# Tuning a minibinder against Staphylococcus valine--tRNA ligase

The starting design was a helical minibinder of 71 residues, set against a largely helical site on Staphylococcus valine--tRNA ligase. The target sequence may represent a single domain of the enzyme. All structures and binding effects here were predicted by computation, and none was measured experimentally.

Starting design: PARELVRRLQRIAAEAGRPVSPQAARLVLRAAEIDPDAVRRRIDAFGRDPSVSNFYEVMRTARDTLRRAAQ

Target: MLKSVRDRTIHWLESNRNHGAFDNFDEETMDFKSLDDESIEWYFINWWFTDDYLEMVPVDELECDFEDELNERQRVLNR

The two are predicted to dock like this:
Amino acid sequence: MLKSVRDRTIHWLESNRNHGAFDNFDEETMDFKSLDDESIEWYFINWWFTDDYLEMVPVDELECDFEDELNERQRVLNR
Amino acid sequence: PARELVRRLQRIAAEAGRPVSPQAARLVLRAAEIDPDAVRRRIDAFGRDPSVSNFYEVMRTARDTLRRAAQ
Repeated sequence: MLKSVRDRTIHWLESNRNHGAFDNFDEETMDFKSLDDESIEWYFINWWFTDDYLEMVPVDELECDFEDELNERQRVLNR
Repeated sequence: PARELVRRLQRIAAEAGRPVSPQAARLVLRAAEIDPDAVRRRIDAFGRDPSVSNFYEVMRTARDTLRRAAQ
């Protein structure tokens, strides 16, 4: 995962936590910066598609850049 | 039924040590009520390989299904 996409994804997760999105879930106390890329990606997918957040901070480009990272990983694995 | 598909998704994810949020489960449930075959195919693929990419495809299929139904 490109560091810039990782950092933006973590920022989105942390911003939503700061506004209470993860109250009563494990994400409330999670240190996203310590996780591997796949775990960060998993938490992003879990919450992104639903639009039920208290705080939405992602730029429109984040979803596209995130999808590009997943597609690149799959291309490498298929080699 | 749609509820069984969602339970299956949740079981596969839990066995991989990864939670499915209540919001994601609701989205998949609504989509499976509309197009259970498309959702089932993605959940079947996720069951064979519970990767982040296959989870992404379940969720994208669910959102696409709901968008088409809303047109």

The binder's fourth helix laid Phe55, Tyr56 and Met59 across a hydrophobic stretch of the target that included Trp42, Ile45, Phe49, Phe66 and Leu70. Alongside, binder Arg60 and Arg63 formed salt bridges with target Glu67 and Glu63. The loop after the binder's first helix made backbone hydrogen bonds to target Trp42 and Asn46, while the second helix reached target Phe25, Trp47, Phe49, Thr50 and Asp52.

Each candidate carried binder mutations and was compared with the working design, meaning the best design up to that point.

## 1. Pro22Tyr/Ser53Val

Pro22Tyr/Ser53Val was predicted to be tolerated, with no clear gain, so the starting design was kept. Binder Pro22 had rested against target Phe25, whereas tyrosine found no lasting partner. Ser53 had only grazed target Leu70 and Gln74, and valine packed against target Arg73 instead. The loss and the gain may have offset each other.

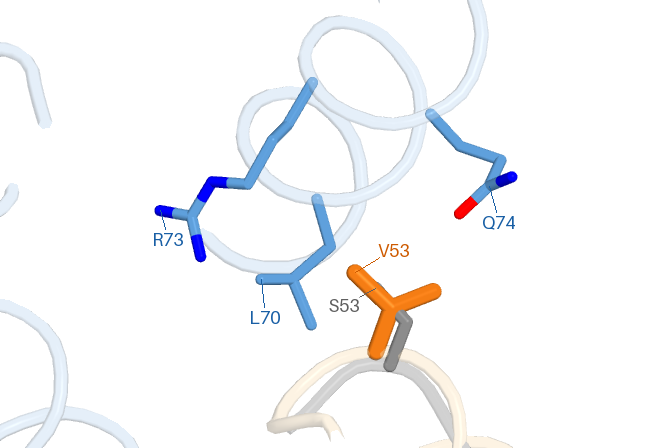
Ser53Val, with the old side chain in gray, the new one in orange, and target Leu70, Arg73 and Gln74 in blue. Dashes in these pictures mark polar contacts in a single prediction; the discussion ignores those that don't recur across predictions.

## 2. Pro19Glu/Arg26Gln

Pro19Glu/Arg26Gln was predicted to be advantageous, and this candidate became the working design. In the binder loop, Glu19 kept the backbone hydrogen bonds to target Trp42 and Asn46 but brought a negative charge near target Asp26. Gln26 gave up the salt bridge to target Asp52, and binder Arg18 lost its bridge to target Glu38. These apparently unfavorable changes did not explain the improvement.

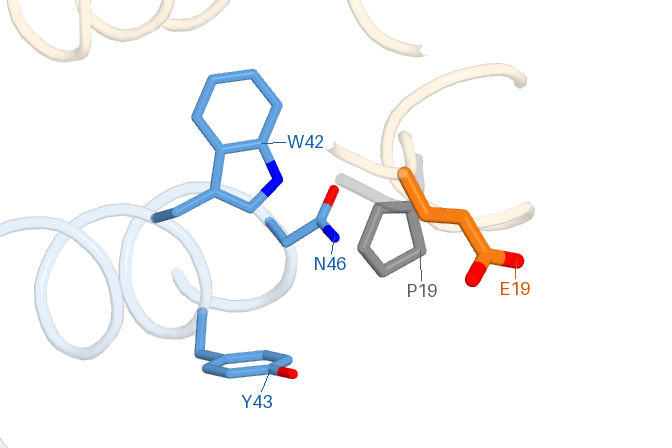
Pro19Glu beside target Trp42, Tyr43 and Asn46.

## 3. Ser53Leu/Tyr56Trp

The fourth-helix pair Ser53Leu/Tyr56Trp was predicted to be advantageous, and both mutations were carried forward. Leu53 packed against target Leu70 and Gln74, which serine had scarcely reached. Trp56 retained tyrosine's contacts with target Ile45, Phe49, Phe66, Glu67 and Leu70, extended to Phe44, Trp48 and Glu63, and hydrogen-bonded to Glu67. Fuller coverage of this largely hydrophobic surface probably helped, though the share of each mutation was not separated.

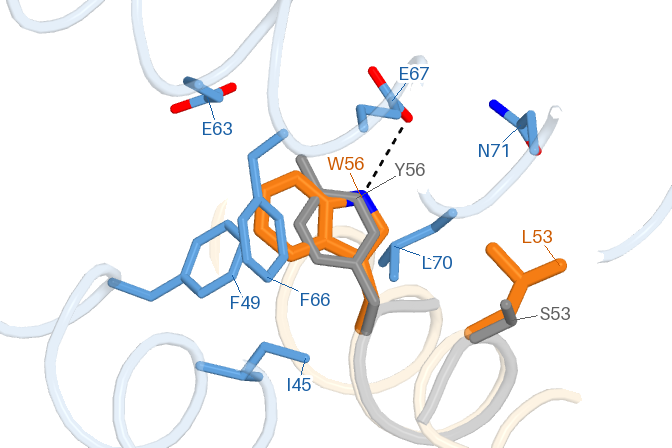
Tyr56Trp and Ser53Leu with target Ile45, Phe49, Glu63, Phe66, Glu67, Leu70 and Asn71.

## 4. Ser21Ala/Trp56Leu

Ser21Ala/Trp56Leu was predicted to be severely damaging and was dropped. Ala21 kept its own backbone hydrogen bond to target Asn46 but lacked the hydroxyl that had bonded to that residue's backbone. Leu56 no longer reached target Phe44, Glu63 or Phe66 and could not hydrogen-bond to Glu67. Both the reduced packing and the missing polar contacts may have contributed.

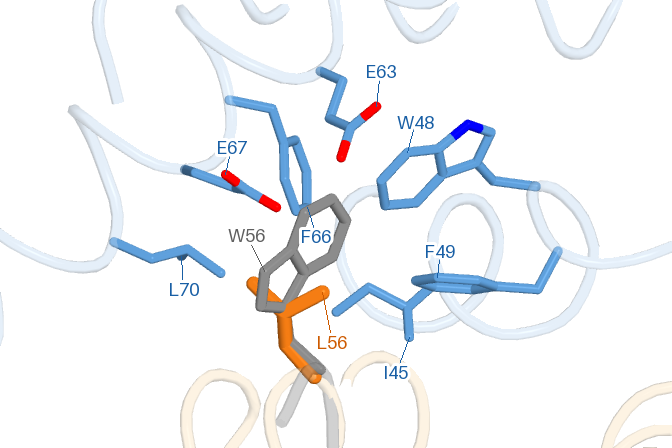
Trp56Leu among target Ile45, Trp48, Phe49, Glu63, Phe66, Glu67 and Leu70.

## 5. Phe55His/Met59Arg

The working design also stayed in place after Phe55His/Met59Arg, which was predicted to be highly damaging. Binder Phe55 had covered target Trp42, Ile45 and Asn46, and Met59 had lain against target Ile45 and Phe49. The candidate could not be placed reliably on the target, leaving its contacts unknown. Putting polarity and charge against a hydrophobic patch was a plausible cause.

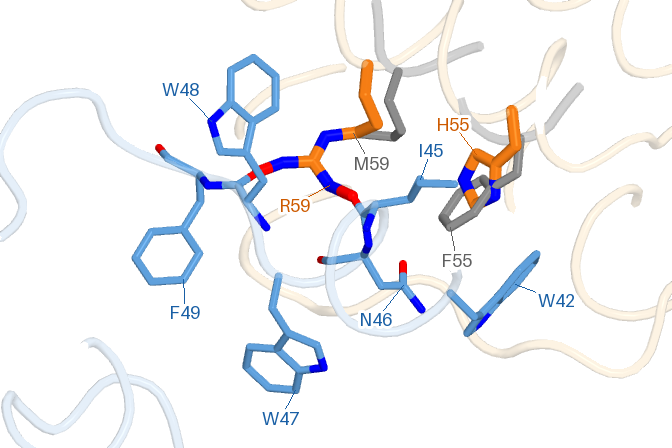
Met59Arg and Phe55His with target Trp42, Ile45, Asn46, Trp47, Trp48 and Phe49.

## 6. Gln23Asn/Val52Pro

Predicted to be essentially neutral, Gln23Asn/Val52Pro was not adopted. On the binder's second helix, Asn23 stayed against target Trp47 and Thr50, losing Phe25 but gaining a hydrogen bond to Asp52. On the fourth, Pro52 kept valine's contact with target Glu38 and gave up Glu41 and Leu70. The lost contacts were perhaps minor, or balanced by the new bond.

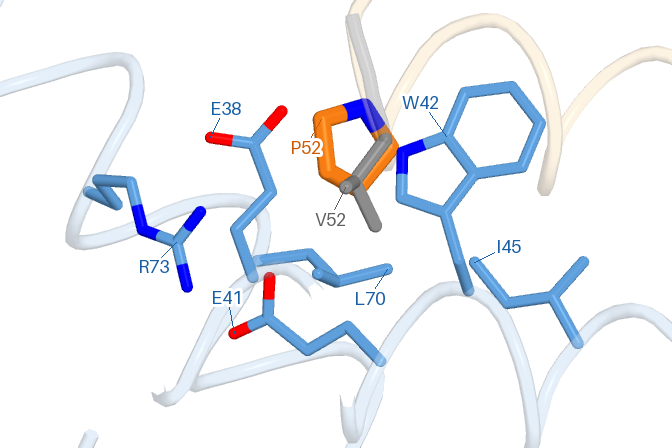
Val52Pro near target Glu38, Glu41, Trp42, Ile45, Leu70 and Arg73.

## 7. Arg18Gln/Phe55Val

Arg18Gln/Phe55Val was predicted to be strongly damaging and was set aside. Gln18, in the binder loop, still touched target Trp42 but lost arginine's hydrogen bond to Ser39. Val55 contacted target Trp42 and Ile45 without reaching Asn46. Binder Glu19 also lost its backbone bond to target Trp42, suggesting that the loop's seating had been disturbed.

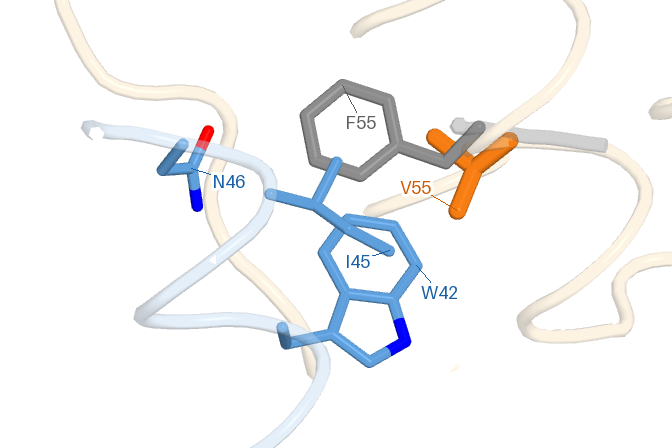
Phe55Val facing target Trp42, Ile45 and Asn46.

## 8. Gln23Ile/Phe55Asn

Gln23Ile/Phe55Asn, predicted to be severely damaging, was discarded. Binder Gln23 had met target Phe25, Trp47 and Thr50, but no dependable binding arrangement emerged to show what either new residue did. A small polar amide was probably a poor substitute for the Phe55 ring against target Trp42 and Ile45, although the isoleucine may also have mattered.

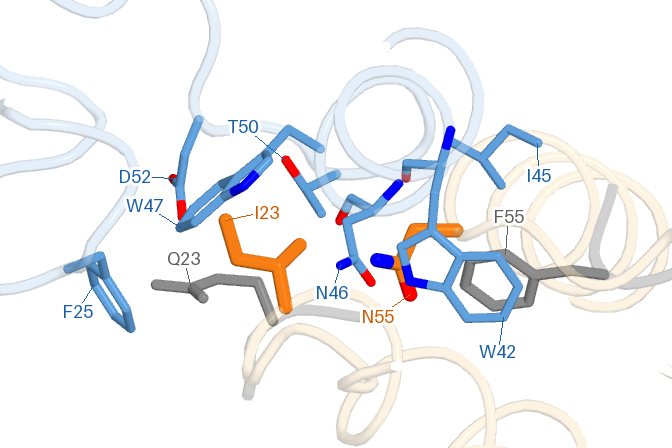
Gln23Ile and Phe55Asn laid onto the earlier design's pose, with target Phe25, Trp42, Ile45, Asn46, Trp47, Thr50 and Asp52.

## 9. Glu19Pro/Trp56Tyr

Restoring two starting residues with Glu19Pro/Trp56Tyr was predicted to be damaging, so neither reversion was kept. Pro19 preserved the backbone bonds and removed the like-charge pairing with target Asp26, and binder Arg18 regained its bridge to target Glu38. Tyr56, however, lost target Phe44, Trp48 and Glu63 and the hydrogen bond to Glu67. This was consistent with a benefit from tryptophan's larger ring system, without excluding one from Glu19.

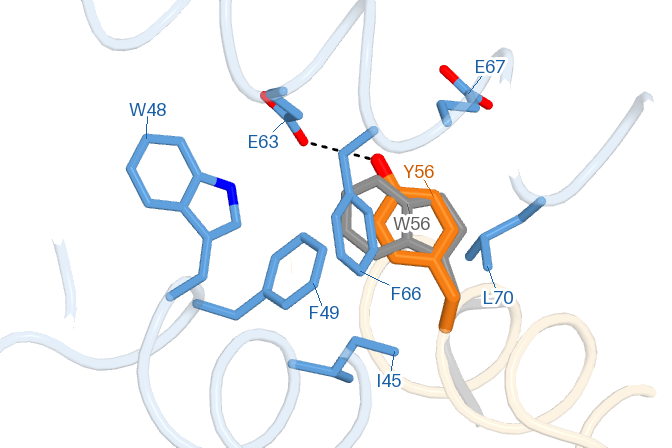
Trp56Tyr among target Ile45, Trp48, Phe49, Glu63, Phe66, Glu67 and Leu70.

## 10. Val52Tyr/Phe55Thr

Val52Tyr/Phe55Thr was predicted to be very damaging and went no further. Tyr52 gained target Trp42 and Ile45 while leaving Leu70, and Thr55 lost target Asn46. Binder Ala13 also came away from target Trp42, and binder Arg18 from target Ser39. A new aromatic ring one helical turn away apparently could not stand in for Phe55.

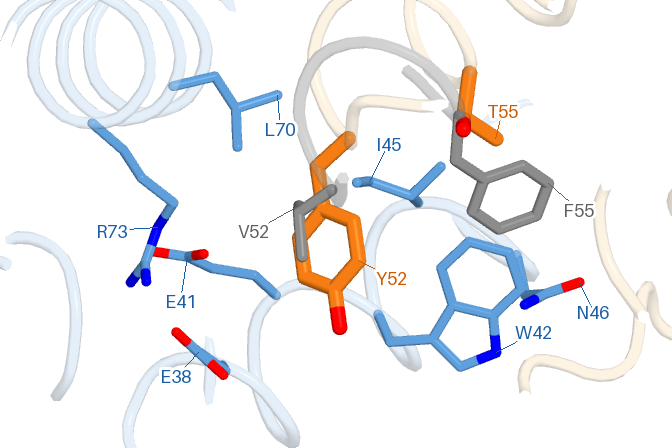
Val52Tyr and Phe55Thr with target Glu38, Glu41, Trp42, Ile45, Asn46, Leu70 and Arg73.

## 11. Leu27Met/Phe55Leu

The hydrophobic exchanges Leu27Met/Phe55Leu were predicted to be damaging and were not retained. On the binder's second helix, Met27 touched target Phe49 as leucine had. Leu55 held target Trp42 and Ile45 but not Asn46, and the return of binder Arg18's bridge to target Glu38 did not compensate. The site seemed to prefer a flat ring to a branched aliphatic group.

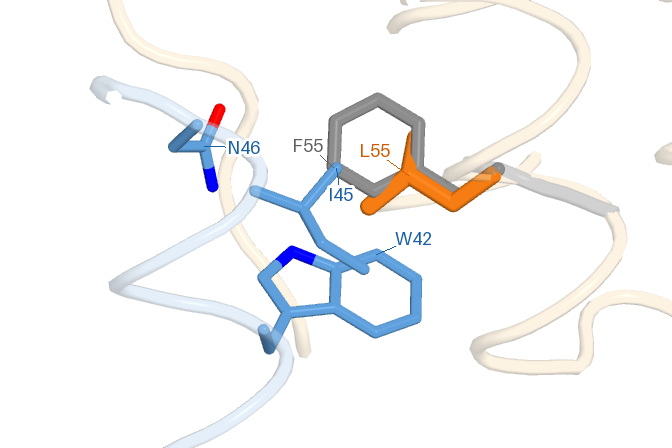
Phe55Leu beside target Trp42, Ile45 and Asn46.

## 12. Arg18Leu/Phe55Gly

Arg18Leu/Phe55Gly was predicted to be damaging, leaving the working design unchanged. Leu18 lost the hydrogen bond to target Ser39, and Gly55 hardly met target Trp42 and Ile45. Target Phe49 exchanged contacts with binder Trp56 and Arg60 for ones with Gln23 and Ala24. This rearrangement may have cushioned the loss, but the contacts did not clearly explain why the penalty was milder than with valine or threonine.

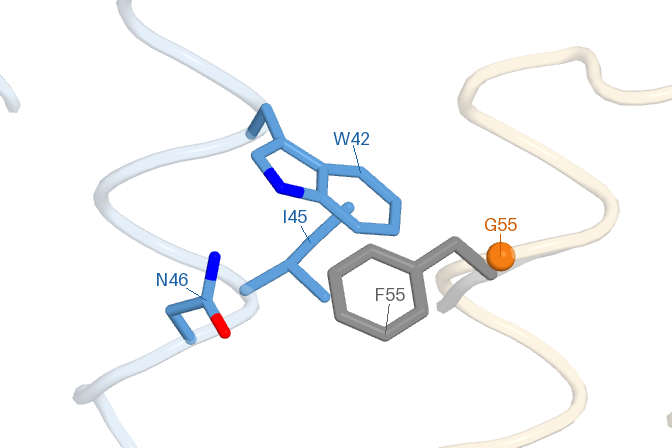
Phe55Gly opposite target Trp42, Ile45 and Asn46.

## 13. Arg18Met/Phe55Ser

Predicted to be heavily damaging, Arg18Met/Phe55Ser was rejected. Met18 remained against target Trp42 without bonding to Ser39. Ser55 retained only target Trp42, giving up Ile45 and Asn46. Losing hydrophobic cover and a loop hydrogen bond together probably loosened this end of the interface.

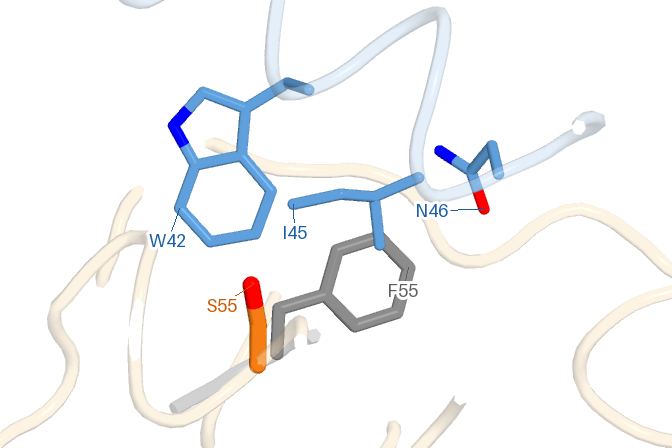
Phe55Ser with target Trp42, Ile45 and Asn46.

## 14. Glu19Asp/Gln23Asn

Shortening two side chains with Glu19Asp/Gln23Asn was predicted to be tolerated, but offered no gain to carry forward. Asp19 kept the backbone bonds to target Trp42 and Asn46 and no longer sat close to Asp26. Asn23 retained target Trp47 and Thr50 while losing Phe25. As in candidate 6, that last contact appeared dispensable.

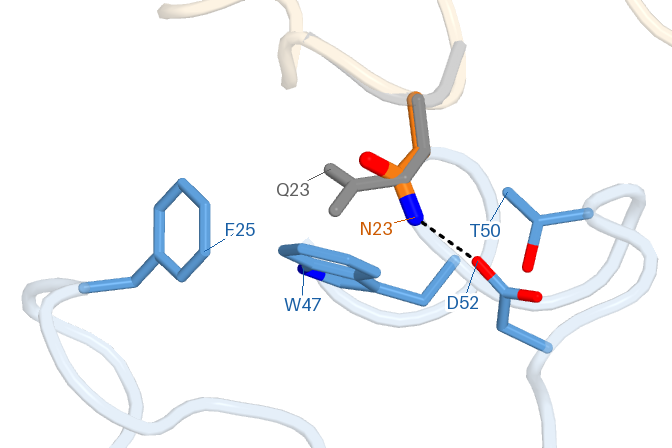
Gln23Asn near target Phe25, Trp47, Thr50 and Asp52.

## 15. Pro22Phe/Phe55Ile

Pro22Phe/Phe55Ile was predicted to be damaging and was left behind. Phe22 made no stable contact where proline had met target Phe25. Ile55 touched target Trp42 and Ile45 but fell short of Asn46. Because a similar loss at binder position 22 was tolerated in candidate 1, position 55 was the likelier cause.

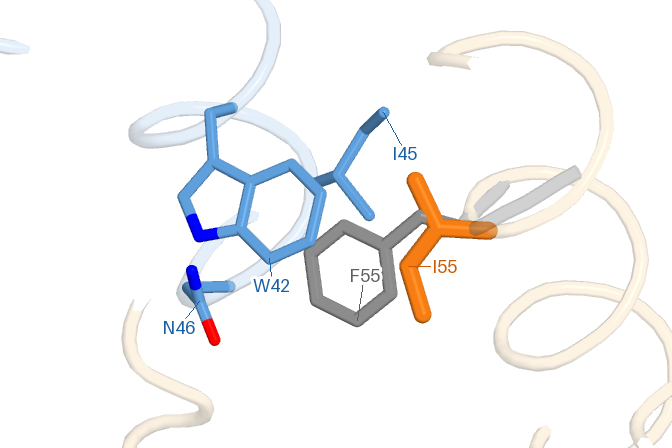
Phe55Ile next to target Trp42, Ile45 and Asn46.

## 16. Leu27Trp/Leu53Arg

The pair Leu27Trp/Leu53Arg was predicted to be damaging, so both leucines stayed. Trp27 lay against target Thr50 and Asp51 instead of Phe49. Arg53 kept target Leu70 and hydrogen-bonded to Asn71, but lost Gln74. The new contacts with polar residues apparently did not repay the packing that the leucines had supplied.

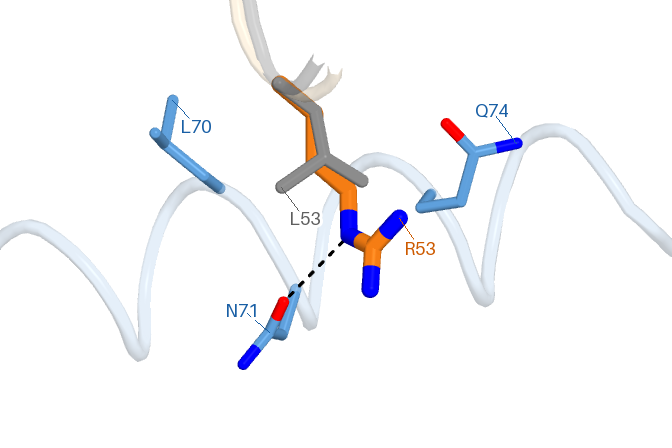
Leu53Arg with target Leu70, Asn71 and Gln74.

## 17. Val20Lys/Arg60Gln

Val20Lys/Arg60Gln was predicted to be severely damaging and was not adopted. In the binder loop, Lys20 only brushed target Asn46, as valine had. Gln60 stayed against target Phe49 but traded the salt bridge with Glu67 for a hydrogen bond to Glu63. Losing that charge pair may have hurt despite a new bridge from binder Arg30 to target Asp51, though lysine could also have unsettled the loop.

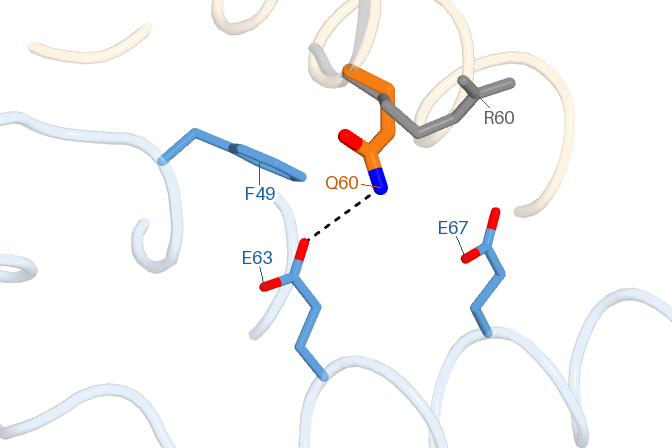
Arg60Gln beside target Phe49, Glu63 and Glu67.

## The final design

Candidate 3 was the best overall, carrying Pro19Glu/Arg26Gln/Ser53Leu/Tyr56Trp. Together these mutations were predicted to be strongly advantageous over the start, and the interface was modelled with confidence.

Final design: PARELVRRLQRIAAEAGREVSPQAAQLVLRAAEIDPDAVRRRIDAFGRDPSVLNFWEVMRTARDTLRRAAQ

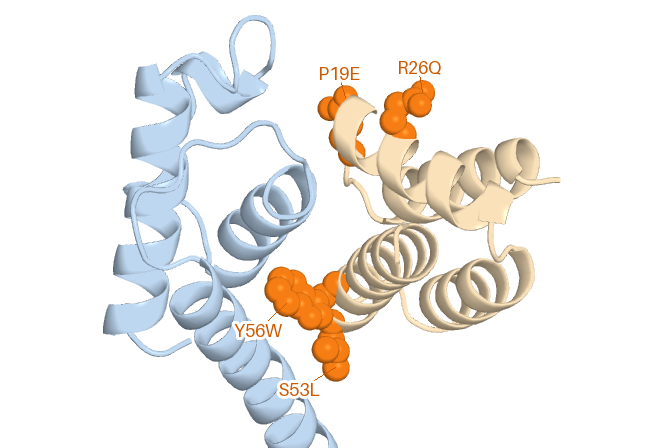
The final complex, with the target in pale blue, the binder in pale orange, and side chains that differ from the start as orange spheres.

## What this target wants from a binder

The predictions favored large hydrophobic side chains on the binder's fourth helix: Phe55 against target Trp42, Ile45 and Asn46, and Trp56 across the aromatic patch of target Phe44, Trp48, Phe49 and Phe66, with a hydrogen bond to Glu67. Every candidate that replaced Phe55 or Trp56 fared worse, although each also carried a second mutation. Binder Leu53 extended the packing to target Leu70, while binder Leu27 and Met59 covered target Phe49.

Around this core, the favored design paired binder Arg60 and Arg63 with target Glu67 and Glu63. Its loop supplied hydrogen bonds from Arg18 to target Ser39, from the backbone at position 19 to target Trp42 and Asn46, and from Ser21 to target Asn46. Binder positions 22, 23 and 52 allowed some variation, and the starting salt bridges to target Glu38 and Asp52 appeared unnecessary.

The predictions argued against smaller or more polar residues at binder positions 55 and 56. More tentatively, they favored keeping charge out of positions 53 and 59, avoiding a bulky ring at 27, and retaining the positive charge at 60.